User: A lone histidine sits on a strand at one end of the site on my target, a peptidase M24 domain-containing protein from a marine sediment metagenome.

Target sequence: MGVDIGRAFLYKEEINKACMVAAEEASKCIDIEAAQDLGVNRLADNYPDIIYEFFYKNYKGTADCSINNLQYNVIESIDNPKYIEVYCEADVSCFFLKIISINSITVHTKANGRLRRIK

Starting minibinder, 91 residues: NNYNDDDDALLFFLLYLFEGVKQGKDLDTKDIEKQAKKAVSGFKDIKNEDPDRAKKRKKIYKAVRKLVRKDPKAKKKYKPYLKLLDKALGV

Backbone model:
Amino acid sequence: MGVDIGRAFLYKEEINKACMVAAEEASKCIDIEAAQDLGVNRLADNYPDIIYEFFYKNYKGTADCSINNLQYNVIESIDNPKYIEVYCEADVSCFFLKIISINSITVHTKANGRLRRIK
Amino acid sequence: NNYNDDDDALLFFLLYLFEGVKQGKDLDTKDIEKQAKKAVSGFKDIKNEDPDRAKKRKKIYKAVRKLVRKDPKAKKKYKPYLKLLDKALGV
Repeated sequence: MGVDIGRAFLYKEEINKACMVAAEEASKCIDIEAAQDLGVNRLADNYPDIIYEFFYKNYKGTADCSINNLQYNVIESIDNPKYIEVYCEADVSCFFLKIISINSITVHTKANGRLRRIK
Repeated sequence: NNYNDDDDALLFFLLYLFEGVKQGKDLDTKDIEKQAKKAVSGFKDIKNEDPDRAKKRKKIYKAVRKLVRKDPKAKKKYKPYLKLLDKALGV
């Protein structure tokens, strides 16, 4: 009896899990050369590729829920990383809301990936 | 981006009301009061919101209000929460 809200919650939770996995995997993506040669704690330049790879490994997408936007940010910076934010916006199709001409609603989720120190 | 975990709270609360009232469910007023206050509080922090999302939220709320006002029992039960939502949504 809560078909639209139940589906929205389920898809938001599924997308949140994908964001969490992507953020966690990207947080492991350390620039090994910078750490070894310069003693600095820096994320590898390809960390965005890791985010996209692991997000879509964990969320395949369906006609019922399409991904509008997948974004990320490194706090405080790629050269001084503390954590990675991964943010997703998606459209979930509606059944009961179609009665008032609403075919989809937008849901949002954000996850953080904490960086592990190498020391 | 100014989005956070509470960005969806008001929308989901309005969905909860719409489906519950539409289906004639007797929703628990303590749950509604708690969720309404939480959703309105989180709503006040939203910045640079997508106009389409705001339009859909208002449309859902107006549908809830119409359903509630047609039923005297629902009207009496939900009146304080409709008053709160009218103010918060500018309707």

Advisor: That is the target's His108, flanked by Lys12, with a hydrophobic patch around Phe96, Leu97 and Ile100 farther along. The binder faces them mainly with helices 1 and 3. All structures and binding effects here are computed, not measured, and may be mistaken.

User: Would R53A tighten or loosen the grip on the target?

Advisor: Tighten it, by prediction. In binder helix 3, arginine hydrogen-bonds to the target's Thr106 backbone and leans on His108. Alanine simply rests against Thr106, while binder Ile46 reaches His108, so less bulk may let the surfaces settle together. This mutant becomes the working design.

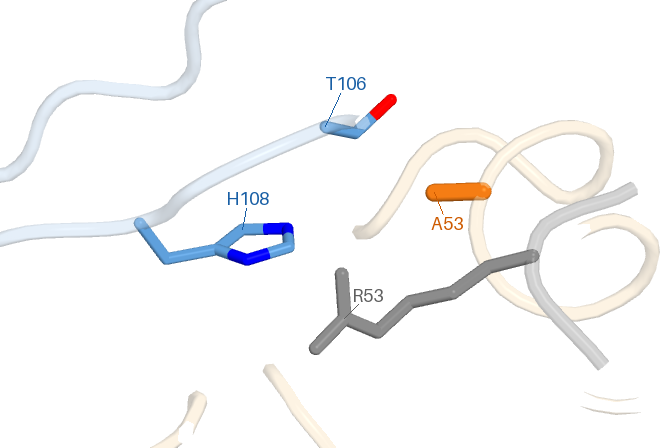
R53A, with the old side chain gray, the new one orange, and target Thr106 and His108 blue. Only one of the repeated predictions is pictured each time, with dashes for its possible hydrogen bonds; the text follows the consensus of the predictions, so the two can differ.

User: I'm worried D50N might wreck binding. Should I be?

Advisor: Yes, binding is predicted to worsen sharply. The binder's loop aspartate lies near the like charge of target Glu89 and bonds to it through its own backbone. Asparagine removes the repulsion and still bonds to Glu89, so the contacts leave this loss unexplained.

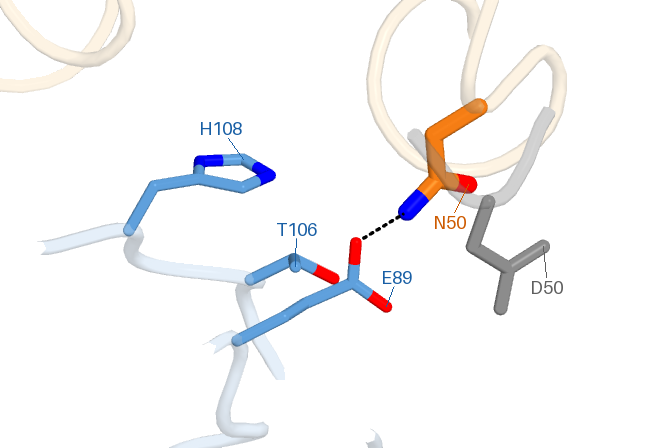
D50N beside target Glu89, Thr106 and His108.

User: Would the E19D, Q23L, K56Q mutant hurt the binder's grip?

Advisor: Yes, predicted binding weakens greatly. In the working design, Glu19 touches target Gly2, Ile5 and Phe96, while Gln23 and Lys56 bond to target Met1 and Ser104, respectively. The mutant has no reliable placement, and no single substitution can be blamed.

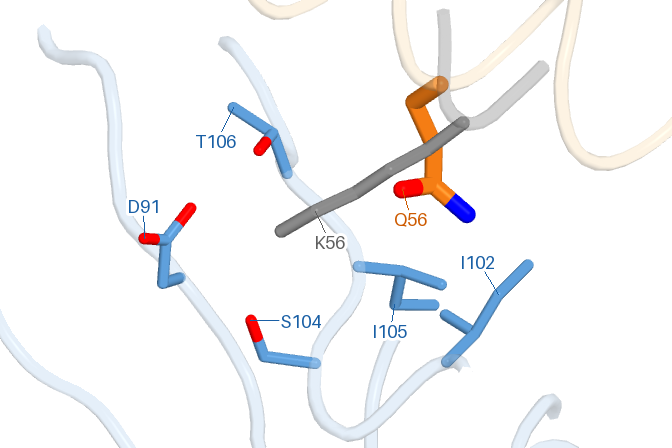
K56Q overlaid on the earlier pose, with target Asp91, Ile102, Ser104, Ile105 and Thr106.

User: Does L15I improve complementarity at the interface?

Advisor: Yes, modelled binding improves. In helix 1, isoleucine keeps leucine's contacts with target Ile5 and Leu97 and adds Asp4 and Ile105. Branching nearer the backbone probably suits this largely hydrophobic spot. The working design now carries R53A and L15I.

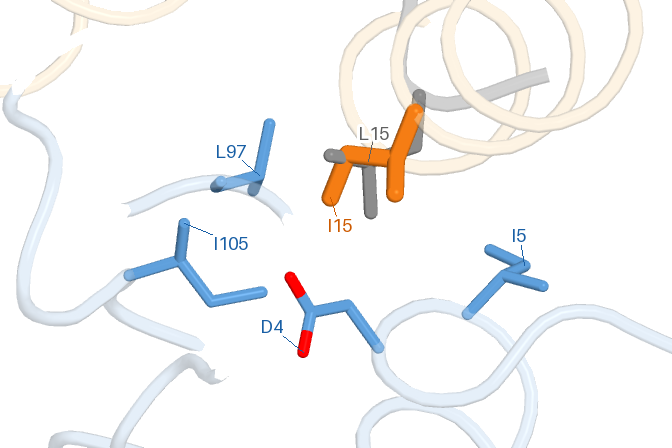
L15I among target Asp4, Ile5, Leu97 and Ile105.

User: After A63K, does the binder bind more or less avidly?

Advisor: Far less avidly, the prediction says. The helix 3 alanine sits against target Ile100. Lysine also reaches Ile102 and the Ser101 backbone, but the binder shifts, suggesting that a long side chain fits poorly here.

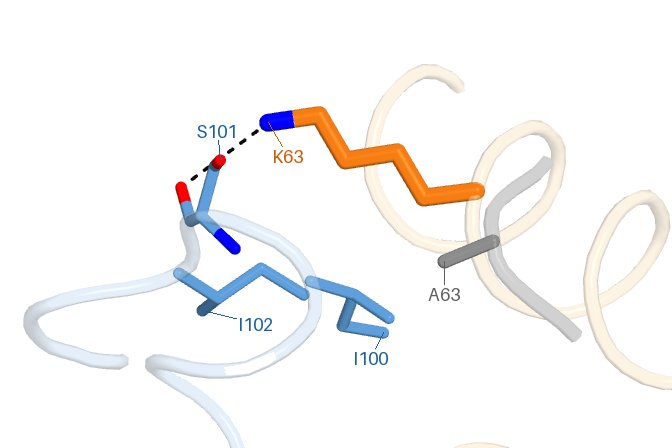
A63K with target Ile100, Ser101 and Ile102, the old binder overlaid on the new pose.

User: Would D5N tighten or loosen the grip?

Advisor: Loosen it considerably, as modelled. Early in helix 1, aspartate grazes target Lys12 and Lys110, whereas asparagine lies against Tyr87 and Lys110. Binder Asp8 loses its salt bridge to Lys12, and a new one from binder Asp7 may be a poor replacement.

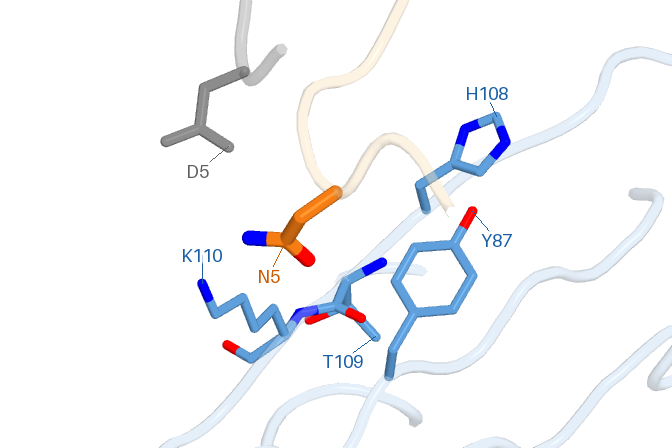
D5N near target Tyr87 and Lys110, the old binder overlaid on the new pose.

User: Should I worry about combining D5Q, K22E and K56Y?

Advisor: Yes, much weaker binding is expected. The binder sits differently: Gln5 meets target Phe9, Glu22 loses lysine's contact with target Phe96, and position 56 bonds to the target backbone at Thr106 instead of Ser104. Their effects cannot be separated.

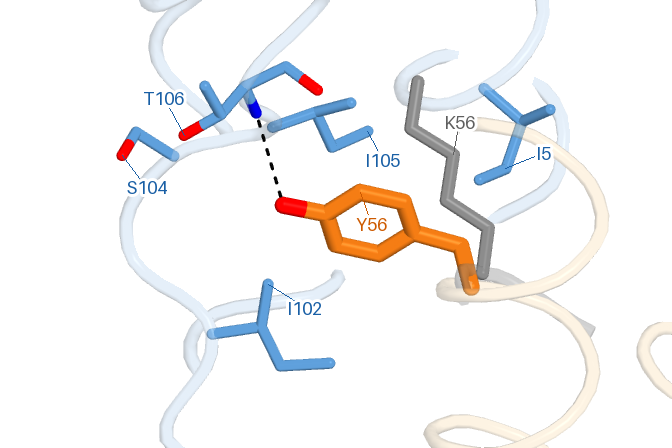
K56Y near target Ile102, Ser104, Ile105 and Thr106, the old binder overlaid on the new pose.

User: Would D8S with Y16E and F18Q hurt the grip?

Advisor: Yes, severely in the prediction, which finds no dependable arrangement. Binder Asp8 normally pairs with target Lys12 and bonds to His108, Tyr16 brushes target Ile5, and Phe18 covers the hydrophobic patch. Losing both charge pairing and nonpolar cover could explain it.

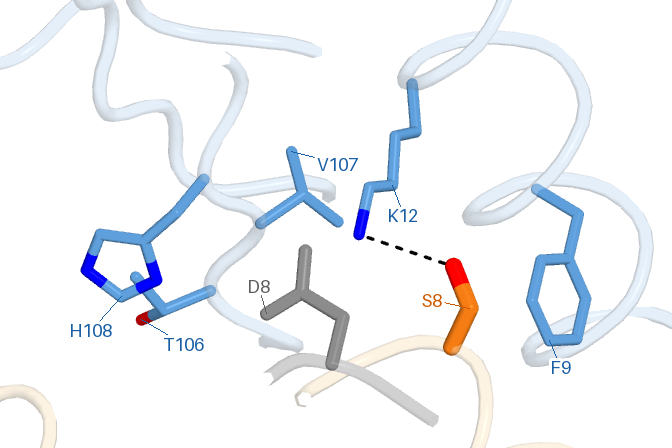
D8S near target Lys12, Val107 and His108.

User: Do N1I, D8T and K22M improve complementarity?

Advisor: No, computed binding is far worse, with no convincing complex. Beforehand, binder Asn1 touches target Tyr87, and Lys22 touches target Phe96. Threonine cannot reproduce Asp8's salt bridge, though the other substitutions may contribute.

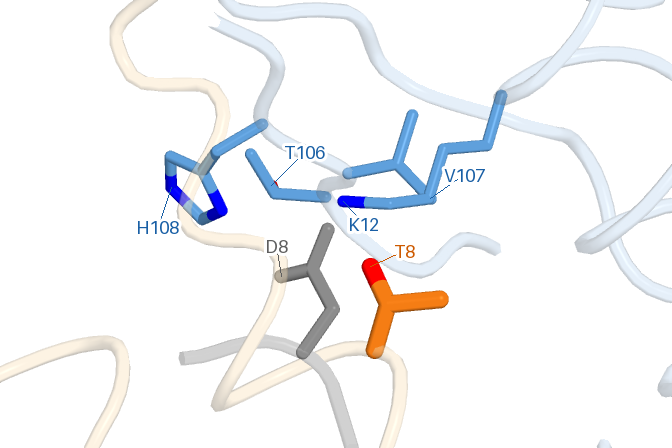
D8T overlaid on the earlier pose, with target Lys12, Thr106, Val107 and His108.

User: After Y16W, is binding more or less avid?

Advisor: Much less avid, by prediction. Tyrosine skims target Ile5 from helix 1, while tryptophan finds no lasting partner. Binder Asp8 again cedes its salt bridge to Asp7, so the larger ring may disturb how the helix sits.

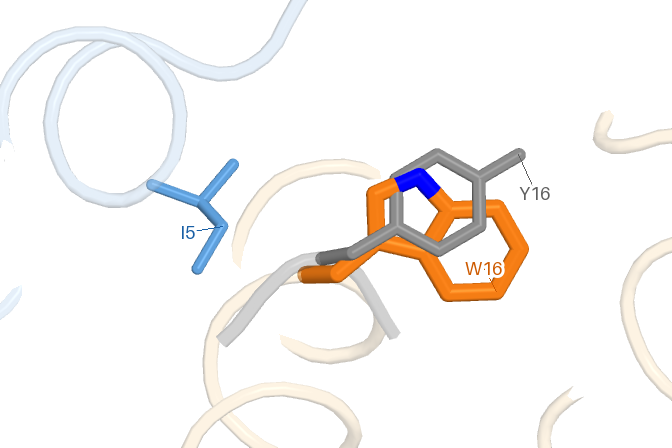
Y16W beside target Ile5.

User: Would L67F tighten or loosen the grip?

Advisor: Loosen it markedly, in the model. Neither side chain steadily reaches the target from helix 3. Distant contacts slip, including binder Asp8 against target Val107, but no local cause is evident.

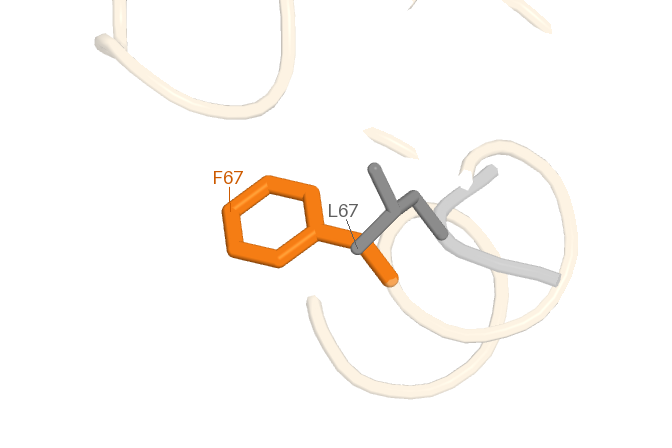
L67F, with no target residue close enough to draw.

User: I'm worried about F18L. Should I be?

Advisor: Yes, binding is predicted to worsen. The helix 1 phenylalanine spans target Phe96, Leu97 and Ile100, but leucine reaches only Phe96. The patch seems to reward the ring's breadth as well as its hydrophobicity.

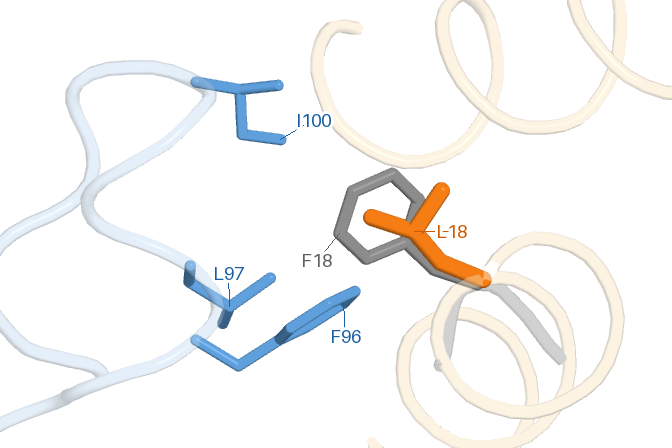
F18L against target Phe96, Leu97 and Ile100.

User: Would the D5E, K22R, K56P mutant hurt the grip?

Advisor: Yes, modelled binding falls steeply. Binder position 5 stays peripheral, Arg22 loses target Phe96, and Pro56 keeps target Ile102 but loses the Ser104 backbone bond. The binder shifts, pulling its Phe12 off target Ile5, Ala8 and Lys12. Proline may distort helix 3, though it is not tested alone.

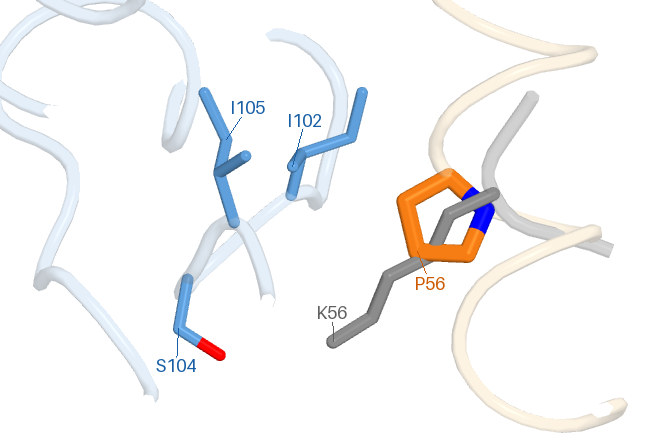
K56P beside target Ile102, Ser104 and Ile105.

User: Do Y3M, D8G and K25V improve the fit?

Advisor: No, predicted binding is much poorer, and the binder's placement becomes uncertain. Its Tyr3 and Asp8 both normally engage target Lys12 and His108, while its loop residue Lys25 has no stable contact. Glycine removes the carboxylate and may loosen helix 1, one plausible cause among several.

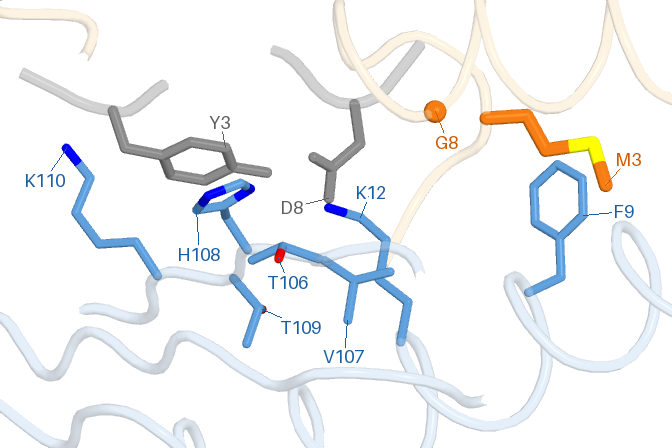
Y3M and D8G overlaid on the earlier pose, near target Lys12, His108 and Lys110.

User: After Y3F, does it bind more or less avidly?

Advisor: Apparently neither; predicted binding is about unchanged, so the working design stays. Tyrosine bonds to target Lys12, His108 and Lys110 and touches Tyr87 and Thr109, while phenylalanine holds none of these steadily. Those contacts look dispensable, which makes their loss a weak explanation for other mutants.

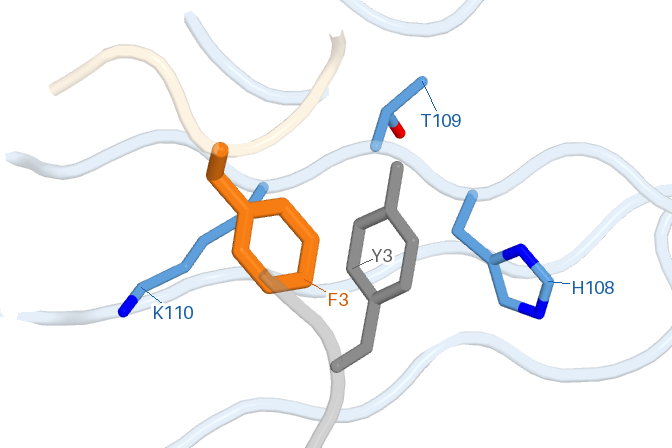
Y3F with target His108, Thr109 and Lys110, the old binder overlaid on the new pose.

User: Would F18E, E19D and Q23P tighten or loosen the grip?

Advisor: Loosen it drastically, with no trustworthy complex predicted. Binder Phe18's ring gives way to a charge facing the hydrophobic patch. Shortening Glu19 may break its bonds to the target's Val3 and Asp4 backbone, and proline may strain helix 1 where Gln23 grazes target Phe96. Any of these could matter.

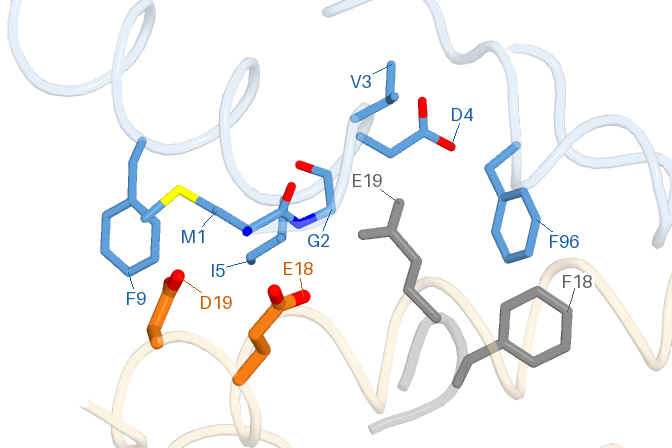
F18E and E19D overlaid on the earlier pose, near target Gly2, Val3, Asp4 and Phe96.

User: Should I worry that K22L, K56Q and L67F might wreck binding?

Advisor: No, together they are predicted to enhance it, and all join the working design. Leu22 keeps target Phe96 and adds Ile99. Gln56 trades target Ile102 and Ser104 for contact with Ile105 and hydrogen bonds to Thr106. Phe67 now reaches target Ile100. Wider nonpolar coverage and new strand bonds plausibly help, but context matters: L67F fares badly alone, as does K56Q with other partners.

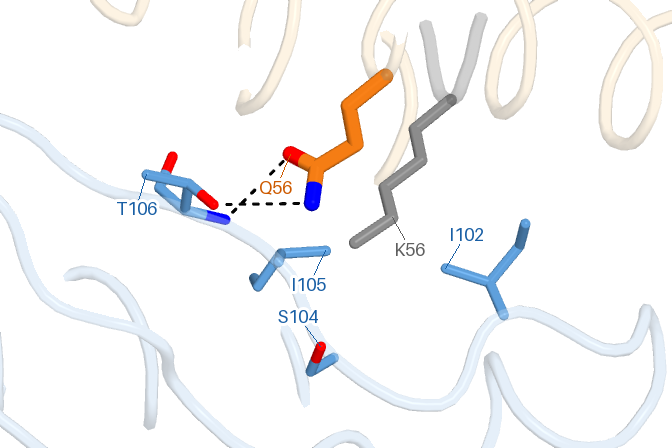
K56Q beside target Ile102, Ser104, Ile105 and Thr106.

User: Would D5N, A63K and A88V hurt the grip?

Advisor: Yes, computed binding weakens greatly. Asn5 gains only glancing contacts, and position 88 in helix 4 still has no steady partner. Lys63 adds a bond to the target's Ile100 backbone, but binder Ile46 and Asp50 let go of His108. D5N and A63K each fare badly alone, so either may contribute.

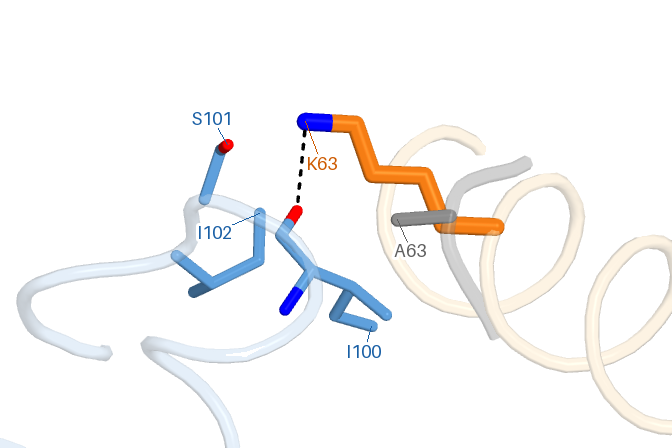
A63K beside target Ile100, Ser101 and Ile102.

User: Which design comes out best?

Advisor: The one carrying L15I, K22L, R53A, K56Q and L67F. It is predicted to bind far better than the start, with a confidently modelled interface.

Final sequence: NNYNDDDDALLFFLIYLFEGVLQGKDLDTKDIEKQAKKAVSGFKDIKNEDPDAAKQRKKIYKAVRKFVRKDPKAKKKYKPYLKLLDKALGV

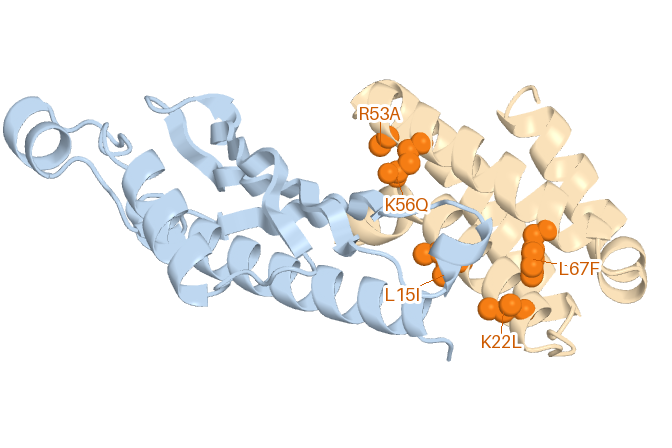
The final complex, with the target pale blue, the binder pale orange and substituted side chains as orange spheres.

User: What does this target want from a binder?

Advisor: The predictions favor a hydrophobic face on helix 1: Phe12 against target Phe9, branched Ile15 between target Ile5 and Leu97, and a broad ring at 18 over the Phe96 patch. Acidic residues flank that face, with Asp8 engaging target Lys12 and His108, and Glu19 bonding to the target's N-terminal backbone, although neither is substituted alone. On helix 3, they favor alanine at 53 and 63, while Gln56 and Phe67 are supported only as a set with Leu22.

They disfavor lysine at 63, tryptophan at 16, leucine at 18 and asparagine in place of Asp5 or Asp50. Combinations that remove Asp8, shorten Glu19 or put proline in an interface helix are also predicted to bind poorly.